The patch this binder covers is built from two helical stretches of the target with a loop beside them. Its middle is largely aromatic and greasy, and charged side chains are scattered around it. The target is ribosomal RNA large subunit methyltransferase H from an Oscillospiraceae bacterium, an enzyme that methylates the RNA of the large ribosomal subunit. The poses and the shifts in binding described here all came from computation, and none was tested at the bench.

The target's sequence, which may be one domain of the protein, is: MLSIELWCVGGLKESYWKAACTEYSKRLGAWANVTVHELREQPLPKDVSPLQIEMSLRAEGVRLLAALPKDACVTALCVEGREMDSGALAQTLDRRMTGGQSRFCYVIGGSHGLSAEVKARADEKFSLSRMTMPHMLARVFLLEQLYRAISILHGANYHK

The binder is a 64-residue minibinder, and it began as: MSSESSEDRKRRRKEDIEFYRFFIRNLKEMKKTASPEEREFIRSFIRDLERHLEELEREAAEES

The two are predicted to dock like this:
Amino acid sequence: MLSIELWCVGGLKESYWKAACTEYSKRLGAWANVTVHELREQPLPKDVSPLQIEMSLRAEGVRLLAALPKDACVTALCVEGREMDSGALAQTLDRRMTGGQSRFCYVIGGSHGLSAEVKARADEKFSLSRMTMPHMLARVFLLEQLYRAISILHGANYHK
Amino acid sequence: MSSESSEDRKRRRKEDIEFYRFFIRNLKEMKKTASPEEREFIRSFIRDLERHLEELEREAAEES
Repeated sequence: MLSIELWCVGGLKESYWKAACTEYSKRLGAWANVTVHELREQPLPKDVSPLQIEMSLRAEGVRLLAALPKDACVTALCVEGREMDSGALAQTLDRRMTGGQSRFCYVIGGSHGLSAEVKARADEKFSLSRMTMPHMLARVFLLEQLYRAISILHGANYHK
Repeated sequence: MSSESSEDRKRRRKEDIEFYRFFIRNLKEMKKTASPEEREFIRSFIRDLERHLEELEREAAEES
């Protein structure tokens, strides 16, 4: 059984984005077990120093690394990652599943991104867009891209 | 082949159309207050969703 886990720092505030995530998770549920994990993001004051940001990211990273399954394929969403559309994502998923992997974790950082340690753990680094993306859309957009990618995989298998 | 499959497909397509319309509407609202740089991404995302919605609407018209 294909397992898709989103590990997100921070929650969604707007009900309509929550509804969008719920709908995509439901549709993906036809093909995969979908789980969304939210970790609390520590609010930081406006005057926070770069050192305080780094310490906050490292603390988040420690919690993420402790919780992430050791046997999963971990993808970190970060700006320096390989930019992929839903077709390329489908090819990556197909390749890894053919290689025996069935548990995929996608890690989405908070306002200040992900720690270096989380990125070092990742098996893939992925950028969903070269454009600046509103943070609250990252989760929704990822789910949409995964839905399209898995739809492609099922379409390709159906028409072979 | 079962006629239930045809009716299930039509219902699912109708639900998908309603979902994409809802999603696009909310993205357009978000775009109004987004930074210029974020607005570019949102515009691109709306465009992609609109292309998918048009395909679903065309398929629905072909089945009616």

In the starting design, helix 1 of the binder set Phe19, Phe22, Phe23, Asn26, Leu27 and Met30 against target residues such as Tyr16, Trp17, Tyr24 and Leu137, while its Asp16 formed a salt bridge with target Arg27. Helix 2 placed Phe41 among target Ser129, Met131, Met133, Pro134, Leu137 and Phe141, with Phe45 further along, on Phe141 and Glu144. Each round made substitutions in the best design so far, called the working design.

The first round paired Phe22→Trp on helix 1 with His52→Arg on helix 2. The new design ranked far higher than the start and became the working design. Phe22 had rested on target Tyr16 alone, whereas Trp22 also reached Ala19 and Ala20, probably because its aromatic surface is larger. Residue 52 made only marginal contact with target Arg148 before and after, so Trp22 is the likelier contributor, though the two were not separated.

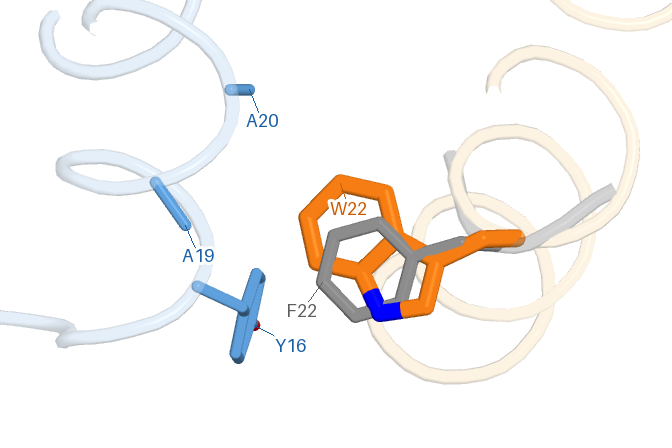
Phe22→Trp on the binder, old side chain gray and new one orange, with target Tyr16, Ala19 and Ala20 in blue. These views use one predicted model apiece and draw its polar contacts as dashes; the text counts only contacts that most of the models share.

The second round combined Glu4→Ser, in the loop before helix 1, with Phe19→Tyr on helix 1. It scored far below the working design, which stayed as it was. Residue 4 touched nothing consistently in either version. Phe19 had lain against target Ala20, Glu23 and Tyr24; Tyr19 kept Tyr24 and turned to Arg27 and Tyr147. The lost contact with Ala20 and Glu23 may have mattered, but the contacts do not fully explain so large a drop.

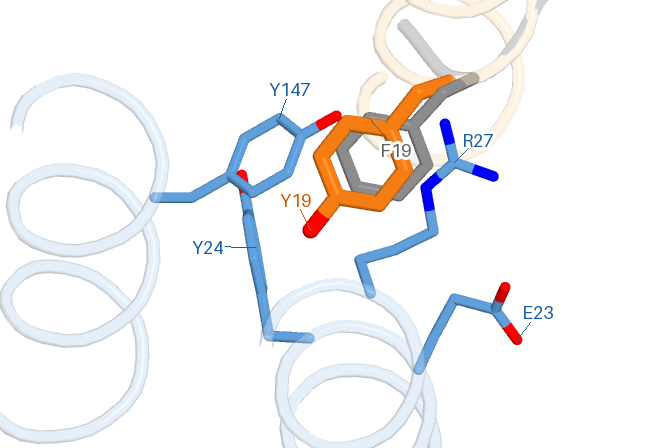
Phe19→Tyr, with the old binder laid onto the new pose and target Glu23, Tyr24, Arg27 and Tyr147 shown.

Next came Asp16→Asn and Tyr20→Phe, both on helix 1. Predicted affinity fell a long way, and neither substitution was kept. Asp16 had paired its charge with target Arg27 and hydrogen-bonded to Tyr147, while Tyr20 had hydrogen-bonded to Glu144. The variant's pose was too uncertain to read new contacts. Asn has no charge for Arg27 and Phe has no hydroxyl for Glu144, so a loss of polar partners is a reasonable inference.

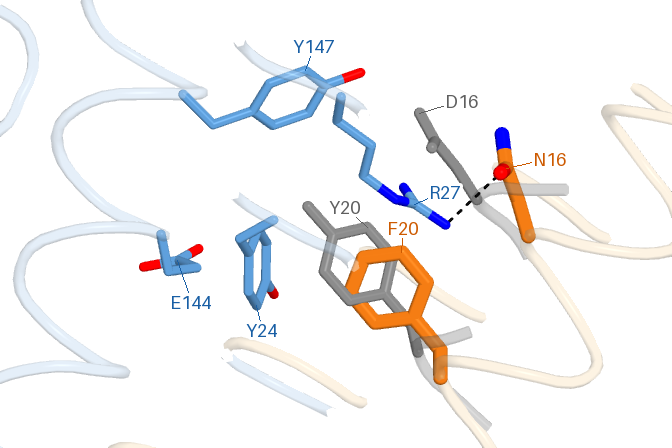
Asp16→Asn and Tyr20→Phe, with target Tyr24, Arg27, Glu144 and Tyr147.

The fourth round brought Phe19→Tyr back, this time with Asp48→Leu on helix 2. This design was predicted to improve binding greatly, and it became the new working design. Tyr19 now touched target Glu23, Tyr24 and Arg27. Asp48 gave up a salt bridge with target Arg148, and Leu48 only grazed Phe141, Glu144 and Gln145. The binder's Glu55 took up a salt bridge with Arg148, and Arg52 lay against that same residue despite the matching charge. Arg148 thus kept an acidic partner, which may be why losing Asp48 was tolerated.

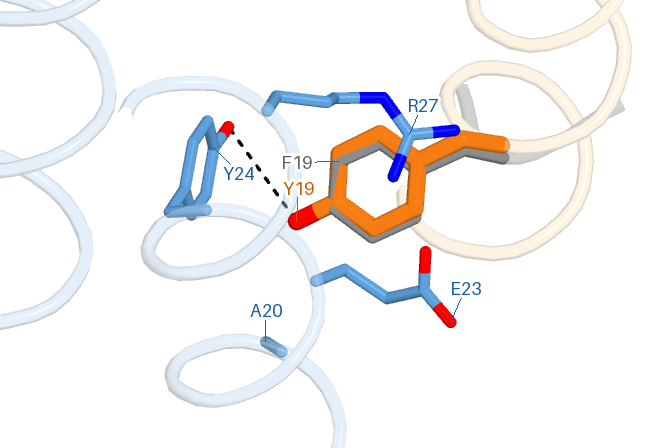
Phe19→Tyr as modelled in this round, beside target Ala20, Glu23, Tyr24 and Arg27.

Arg12→Ile and Met30→Trp, both on helix 1, made up the following round. The pair ranked far lower, so the working design was unchanged. Arg12 had covered target Trp31 and hydrogen-bonded to Tyr147; Ile12 held neither, having no polar group to offer Tyr147. Met30 had sat on Trp17, Pro134 and Leu137, while Trp30 kept Trp17, added Tyr16 and lost the other two. Nearby, Leu27 also came away from Leu137. Either substitution could account for the fall.

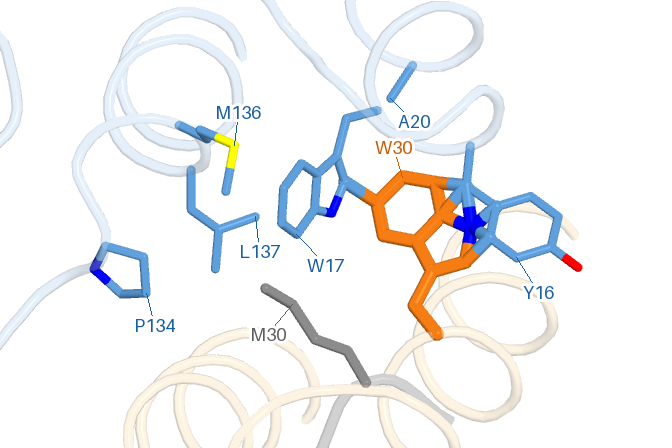
Met30→Trp, with target Tyr16, Trp17, Ala20, Pro134, Met136 and Leu137 drawn.

Then Tyr19→Glu on helix 1 was joined by Glu37→Leu at helix 2. The result scored far below the working design and was set aside. Tyr19 had been in contact with target Glu23, Tyr24 and Arg27, and Glu37 with Thr132. No reliable pose emerged for the variant. One plausible cost is that Glu19 would bring a negative charge close to target Glu23, but the share owed to Leu37 is unknown.

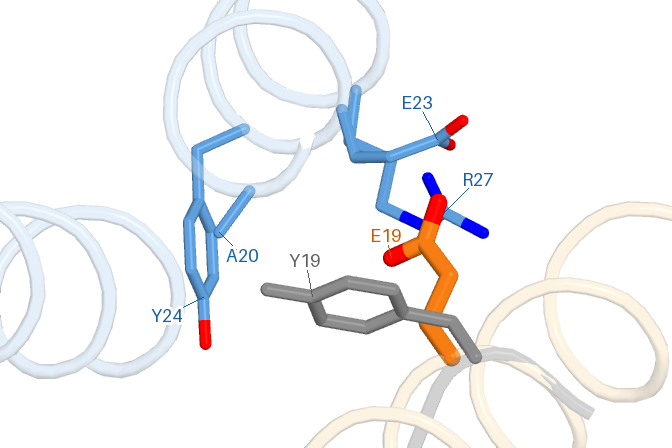
Tyr19→Glu, with the variant laid onto the earlier design's pose and target Ala20, Glu23, Tyr24 and Arg27 shown.

The seventh round changed Met30→Phe on helix 1 and Phe41→Met on helix 2. Binding was predicted to be much impaired, and the working design stood. Phe30 moved from target Pro134 and Leu137 toward Tyr16, keeping Trp17, much as Trp30 had. Met41 held Met133 and Pro134 and gained Thr132, but lost Ser129, Met131, Leu137 and Phe141. Phe45 and Leu48 picked up contacts with Val140 and Phe141. Those gains evidently did not compensate, perhaps because Met lacks the broad aromatic face of Phe41.

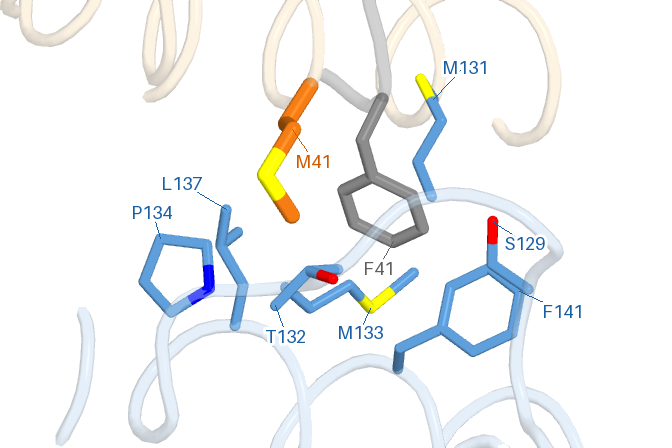
Phe41→Met, surrounded by target Ser129, Met131, Thr132, Met133, Pro134, Leu137 and Phe141.

Arg12→Lys on helix 1 and Ser44→Thr on helix 2 were tried together next. This version ranked far lower and was not carried forward. Thr44 stayed on target Met131, just as Ser44 had. Lys12, however, held neither Trp31 nor Tyr147, and the binder's Asp16 lost its contact with Tyr147 as well. Lys keeps the positive charge of Arg, so charge alone was probably not what made Arg12 useful.

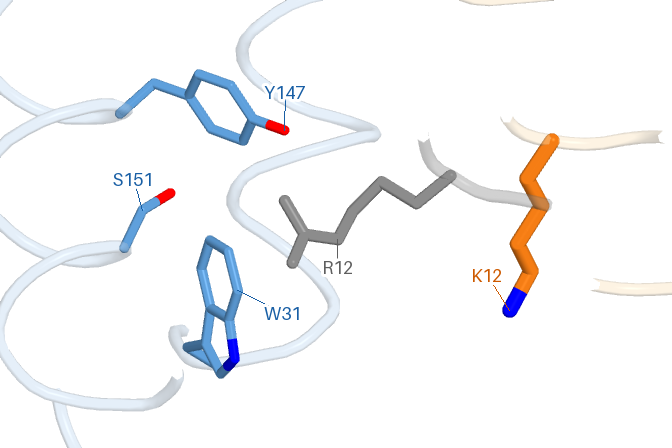
Arg12→Lys, with target Trp31, Tyr147 and Ser151.

Position 12 changed again in the ninth round, Arg12→Tyr, along with Tyr19→Trp, also on helix 1. Predicted affinity fell far below that of the working design, which remained in place. Trp19 kept target Glu23, Tyr24 and Arg27, added Ala20 and hydrogen-bonded to Tyr24. Tyr12 lost both Trp31 and Tyr147, and Trp22 came off Ala19 and Ala20. The richer contacts at 19 may have been outweighed by these losses, though the pair leaves that open.

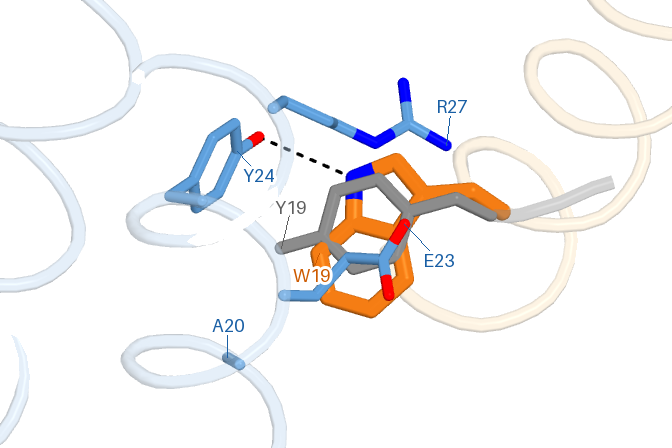
Tyr19→Trp, with target Ala20, Glu23, Tyr24 and Arg27.

The tenth round shortened two aromatic side chains, with Phe23→Leu on helix 1 and Phe41→Ile on helix 2. It ranked lower, by a plain rather than a large margin, and was dropped. Leu23 kept target Val140 but lost Trp17. Ile41 kept only Met131 and Met133 of the six residues Phe41 had touched, and neighboring Leu27 and Met30 lost Leu137 and Pro134 respectively. The smaller, nonaromatic Ile probably left part of this greasy surface uncovered.

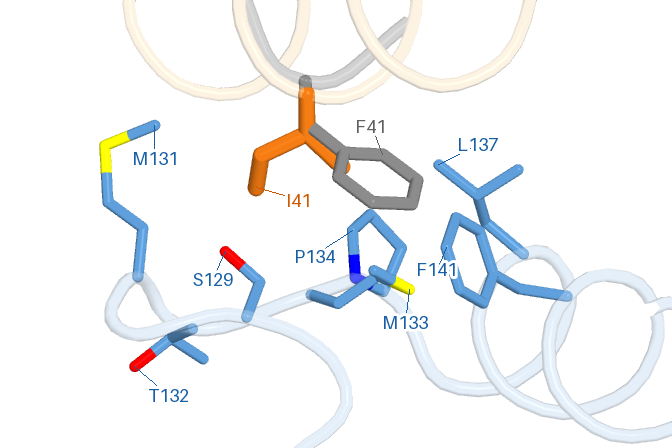
Phe41→Ile, with target Ser129, Met131, Thr132, Met133, Pro134, Leu137 and Phe141.

Asp16→Asn returned in the next round, now alongside Phe41→Gln. The combination scored far below the working design, so nothing was adopted. Asp16 stood to lose its salt bridge with target Arg27, since Asn is uncharged, and Gln41 would put a polar group where Phe41 had met Met131, Met133, Pro134, Leu137 and Phe141. The pose was not dependable enough to show what replaced those contacts.

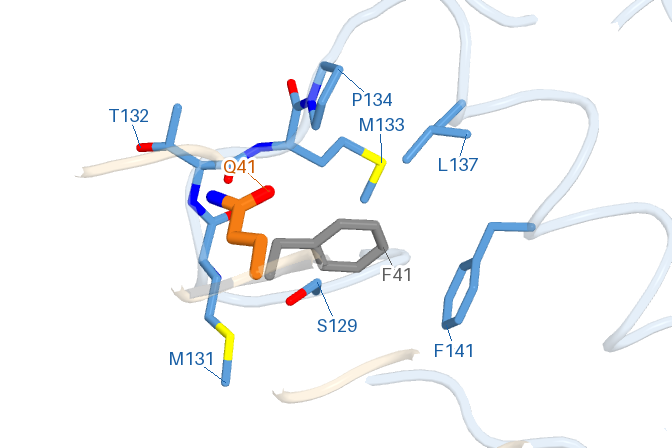
Phe41→Gln, with the variant laid onto the earlier design's pose and target Ser129, Met131, Thr132, Met133, Pro134, Leu137 and Phe141 drawn.

Round twelve placed two polar side chains, Met30→Arg on helix 1 and Phe41→Asn on helix 2. Binding was predicted to be far weaker, and the working design was retained. Met30 had covered target Trp17, Pro134 and Leu137, beside the surface that Phe41 covered. Again no trustworthy pose was produced. A charged group and a polar one are poor matches for so much nonpolar surface, which is the likeliest reading.

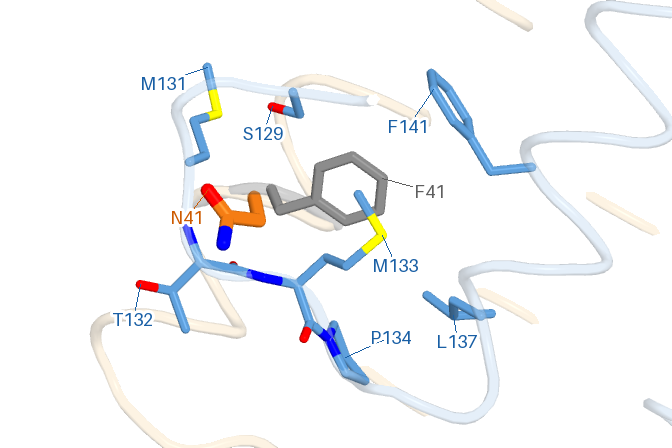
Phe41→Asn, with the variant laid onto the earlier design's pose near target Ser129, Met131, Thr132, Met133, Pro134, Leu137 and Phe141.

Three substitutions on helix 1 followed, Tyr19→Phe, Phe23→Leu and Asn26→Leu. The trio ranked higher than the working design, a plain gain, and replaced it. Phe19 kept the contacts of Tyr19 with target Glu23, Tyr24 and Arg27. Leu23 exchanged Trp17 and Val140 for Tyr24. Leu26 stayed on Tyr16 and added Trp17, and Phe45 gained Val140. A nonpolar Leu26 probably suits the two aromatic residues better than Asn did, but no round isolated it from its companions.

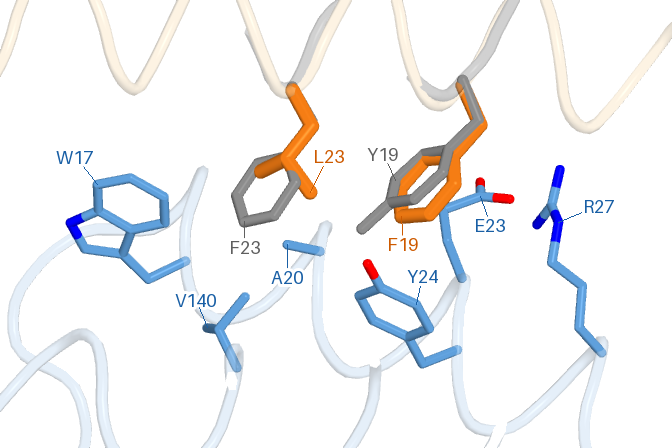
Tyr19→Phe and Phe23→Leu, with target Trp17, Ala20, Glu23, Tyr24, Arg27 and Val140.

From this new base, the next round made Asp16→Trp and Phe19→Lys, both on helix 1. It scored far below the working design and was abandoned. Asp16 had been holding target Arg27 and Tyr147, and Phe19 had touched Glu23, Tyr24 and Arg27. The pose could not be trusted, so new contacts are unknown. Trp16 would remove the negative charge opposite Arg27 and Lys19 would add a positive one nearby, a probable source of repulsion.

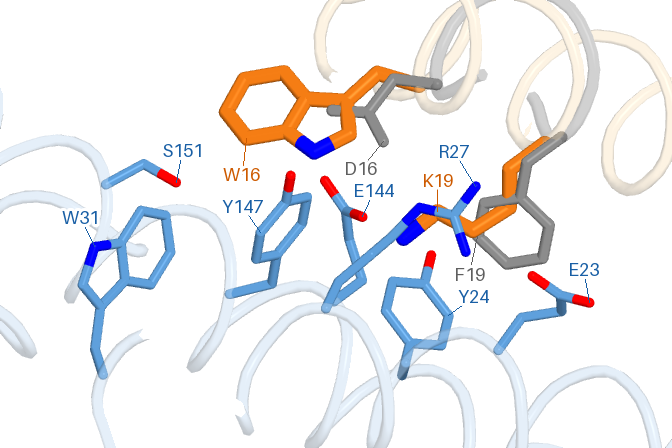
Asp16→Trp and Phe19→Lys, with the variant laid onto the earlier design's pose and target Glu23, Tyr24, Arg27, Trp31, Glu144, Tyr147 and Ser151 shown.

Phe19→Tyr was then combined with Leu48→Phe on helix 2. Predicted affinity dropped steeply, and both positions kept their earlier residues. Phe19 had been in contact with target Glu23, Tyr24 and Arg27, and Leu48 with Glu144. With no dependable pose, the contacts offer no explanation. Tyr19 had also been part of a successful pair, so its presence alone does not account for the result.

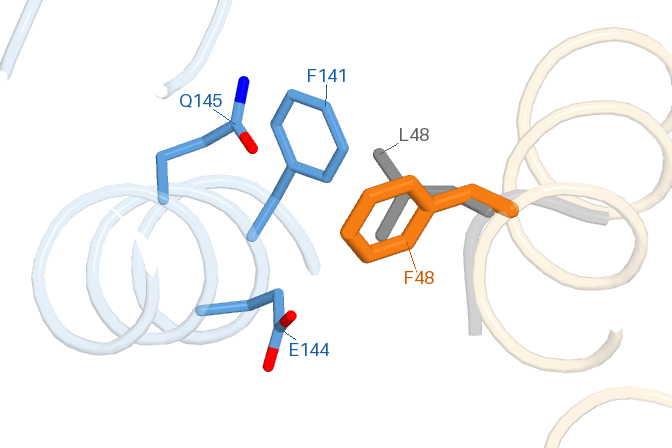
Leu48→Phe, with the variant laid onto the earlier design's pose by target Phe141, Glu144 and Gln145.

In the sixteenth round, Asp16→Thr on helix 1 accompanied Phe41→Met on helix 2. The design ranked far lower, leaving the working design as it was. Thr16 still hydrogen-bonded to target Arg27 but, being uncharged, could not form the salt bridge, and contact with Tyr147 was gone. Met41 held Met131, Met133 and Leu137 while losing Ser129, Pro134 and Phe141. Leu48 gained Phe141, whereas Leu27, Met30 and Glu37 each lost a contact.

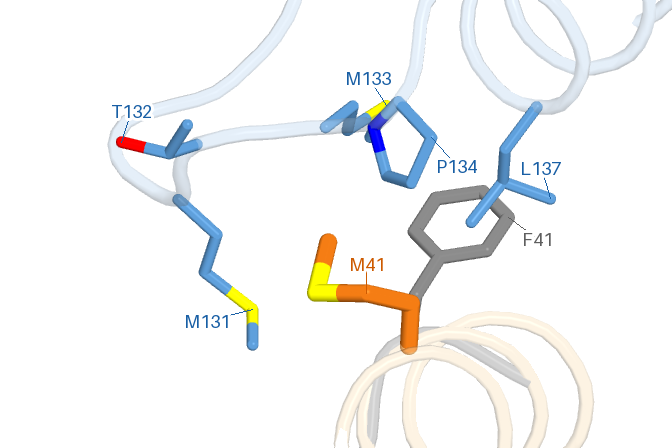
Phe41→Met, with the old binder laid onto the new pose and target Met131, Thr132, Met133, Pro134 and Leu137 drawn.

Phe41→Met appeared once more, now with Arg12→Phe on helix 1. The outcome was a score far below the working design, and the change was rejected. Arg12 had rested on target Trp31, and Phe41 on its usual six residues. The new pose was too unsure to interpret. An aromatic Phe12 might have been expected to suit Trp31, so the contacts leave this result largely unexplained.

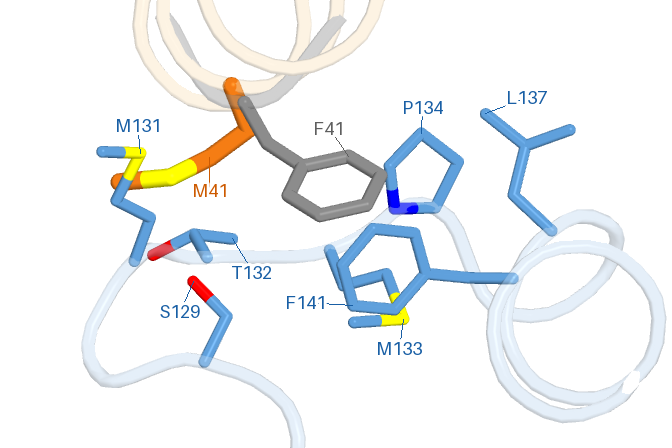
Phe41→Met, with the variant laid onto the earlier design's pose near target Ser129, Met131, Thr132, Met133, Pro134, Leu137 and Phe141.

The eighteenth round made Arg13→Leu and Tyr20→Arg on helix 1, with Glu38→Gln on helix 2. It was predicted to impair binding, plainly but not drastically, and was not adopted. Residue 13 had no consistent contact either way, and Gln38 stayed on target Pro134. Arg20 replaced a hydrogen bond to Glu144 with a salt bridge and touched Tyr147. Meanwhile Arg12 lost Trp31 and Leu27 lost Trp17, which may have offset the new charge pairing.

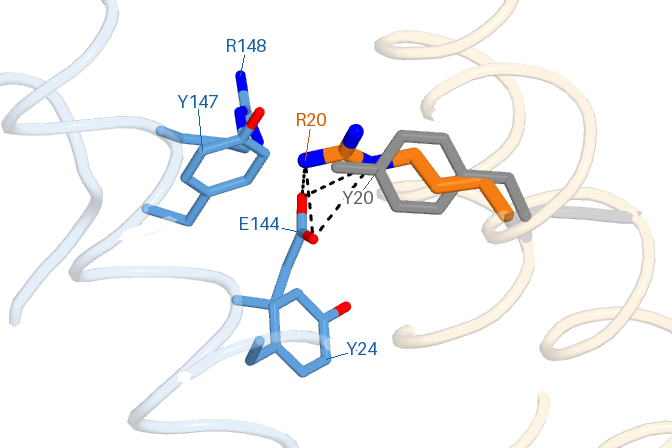
Tyr20→Arg, with target Tyr24, Glu144, Tyr147 and Arg148.

The best design overall was therefore the one set in the thirteenth round, predicted to bind far better than the start. It differs from the start by Trp22, Leu23, Leu26, Leu48 and Arg52, and its sequence is: MSSESSEDRKRRRKEDIEFYRWLIRLLKEMKKTASPEEREFIRSFIRLLERRLEELEREAAEES

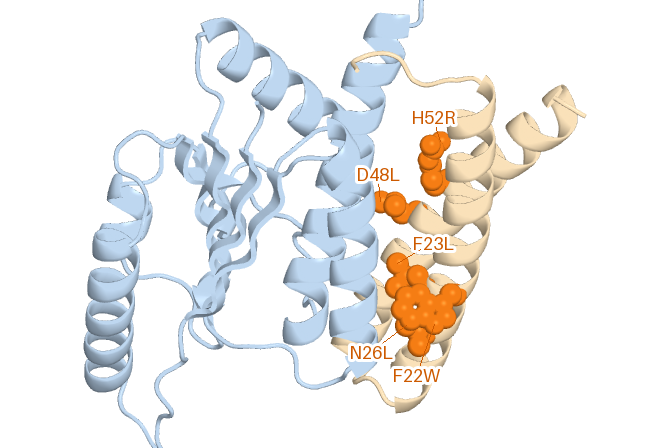
The whole final complex, target pale blue and binder pale orange, with the side chains that differ from the start as orange spheres.

What the predictions favor here is a greasy core with a few well-placed polar partners. Phe41 carries much of helix 2's contact, covering the target from Ser129 to Phe141. Met, Ile, Gln and Asn there all ranked lower, though always with a second change. Met30 is similar: Trp, Phe and Arg each sat in a losing pair, and the two aromatics lost target Pro134 and Leu137.

Along helix 1, the predictions favor Trp22 against Tyr16, Ala19 and Ala20, and Leu at 23 and 26 near Tyr16, Trp17 and Tyr24, with credit shared among the substitutions that arrived together. Position 19 appears to want an aromatic residue. Phe and Tyr both featured in gains, so the choice between them is unsettled, while Glu and Lys appeared only in steep losses.

The polar partners deserve equal care. Asp16 should stay acidic to meet target Arg27, as Asn, Thr and Trp all accompanied large drops. Arg12 is best left alone, since even Lys lost its contacts, and Tyr20 looks preferable to Phe or Arg, though neither was tested by itself. On helix 2, Leu48 looks better than Asp or Phe, provided Glu55 remains to pair with target Arg148. The things to avoid are polar side chains facing the target's Met131 to Phe141 surface, and uncharged or positive ones facing Arg27.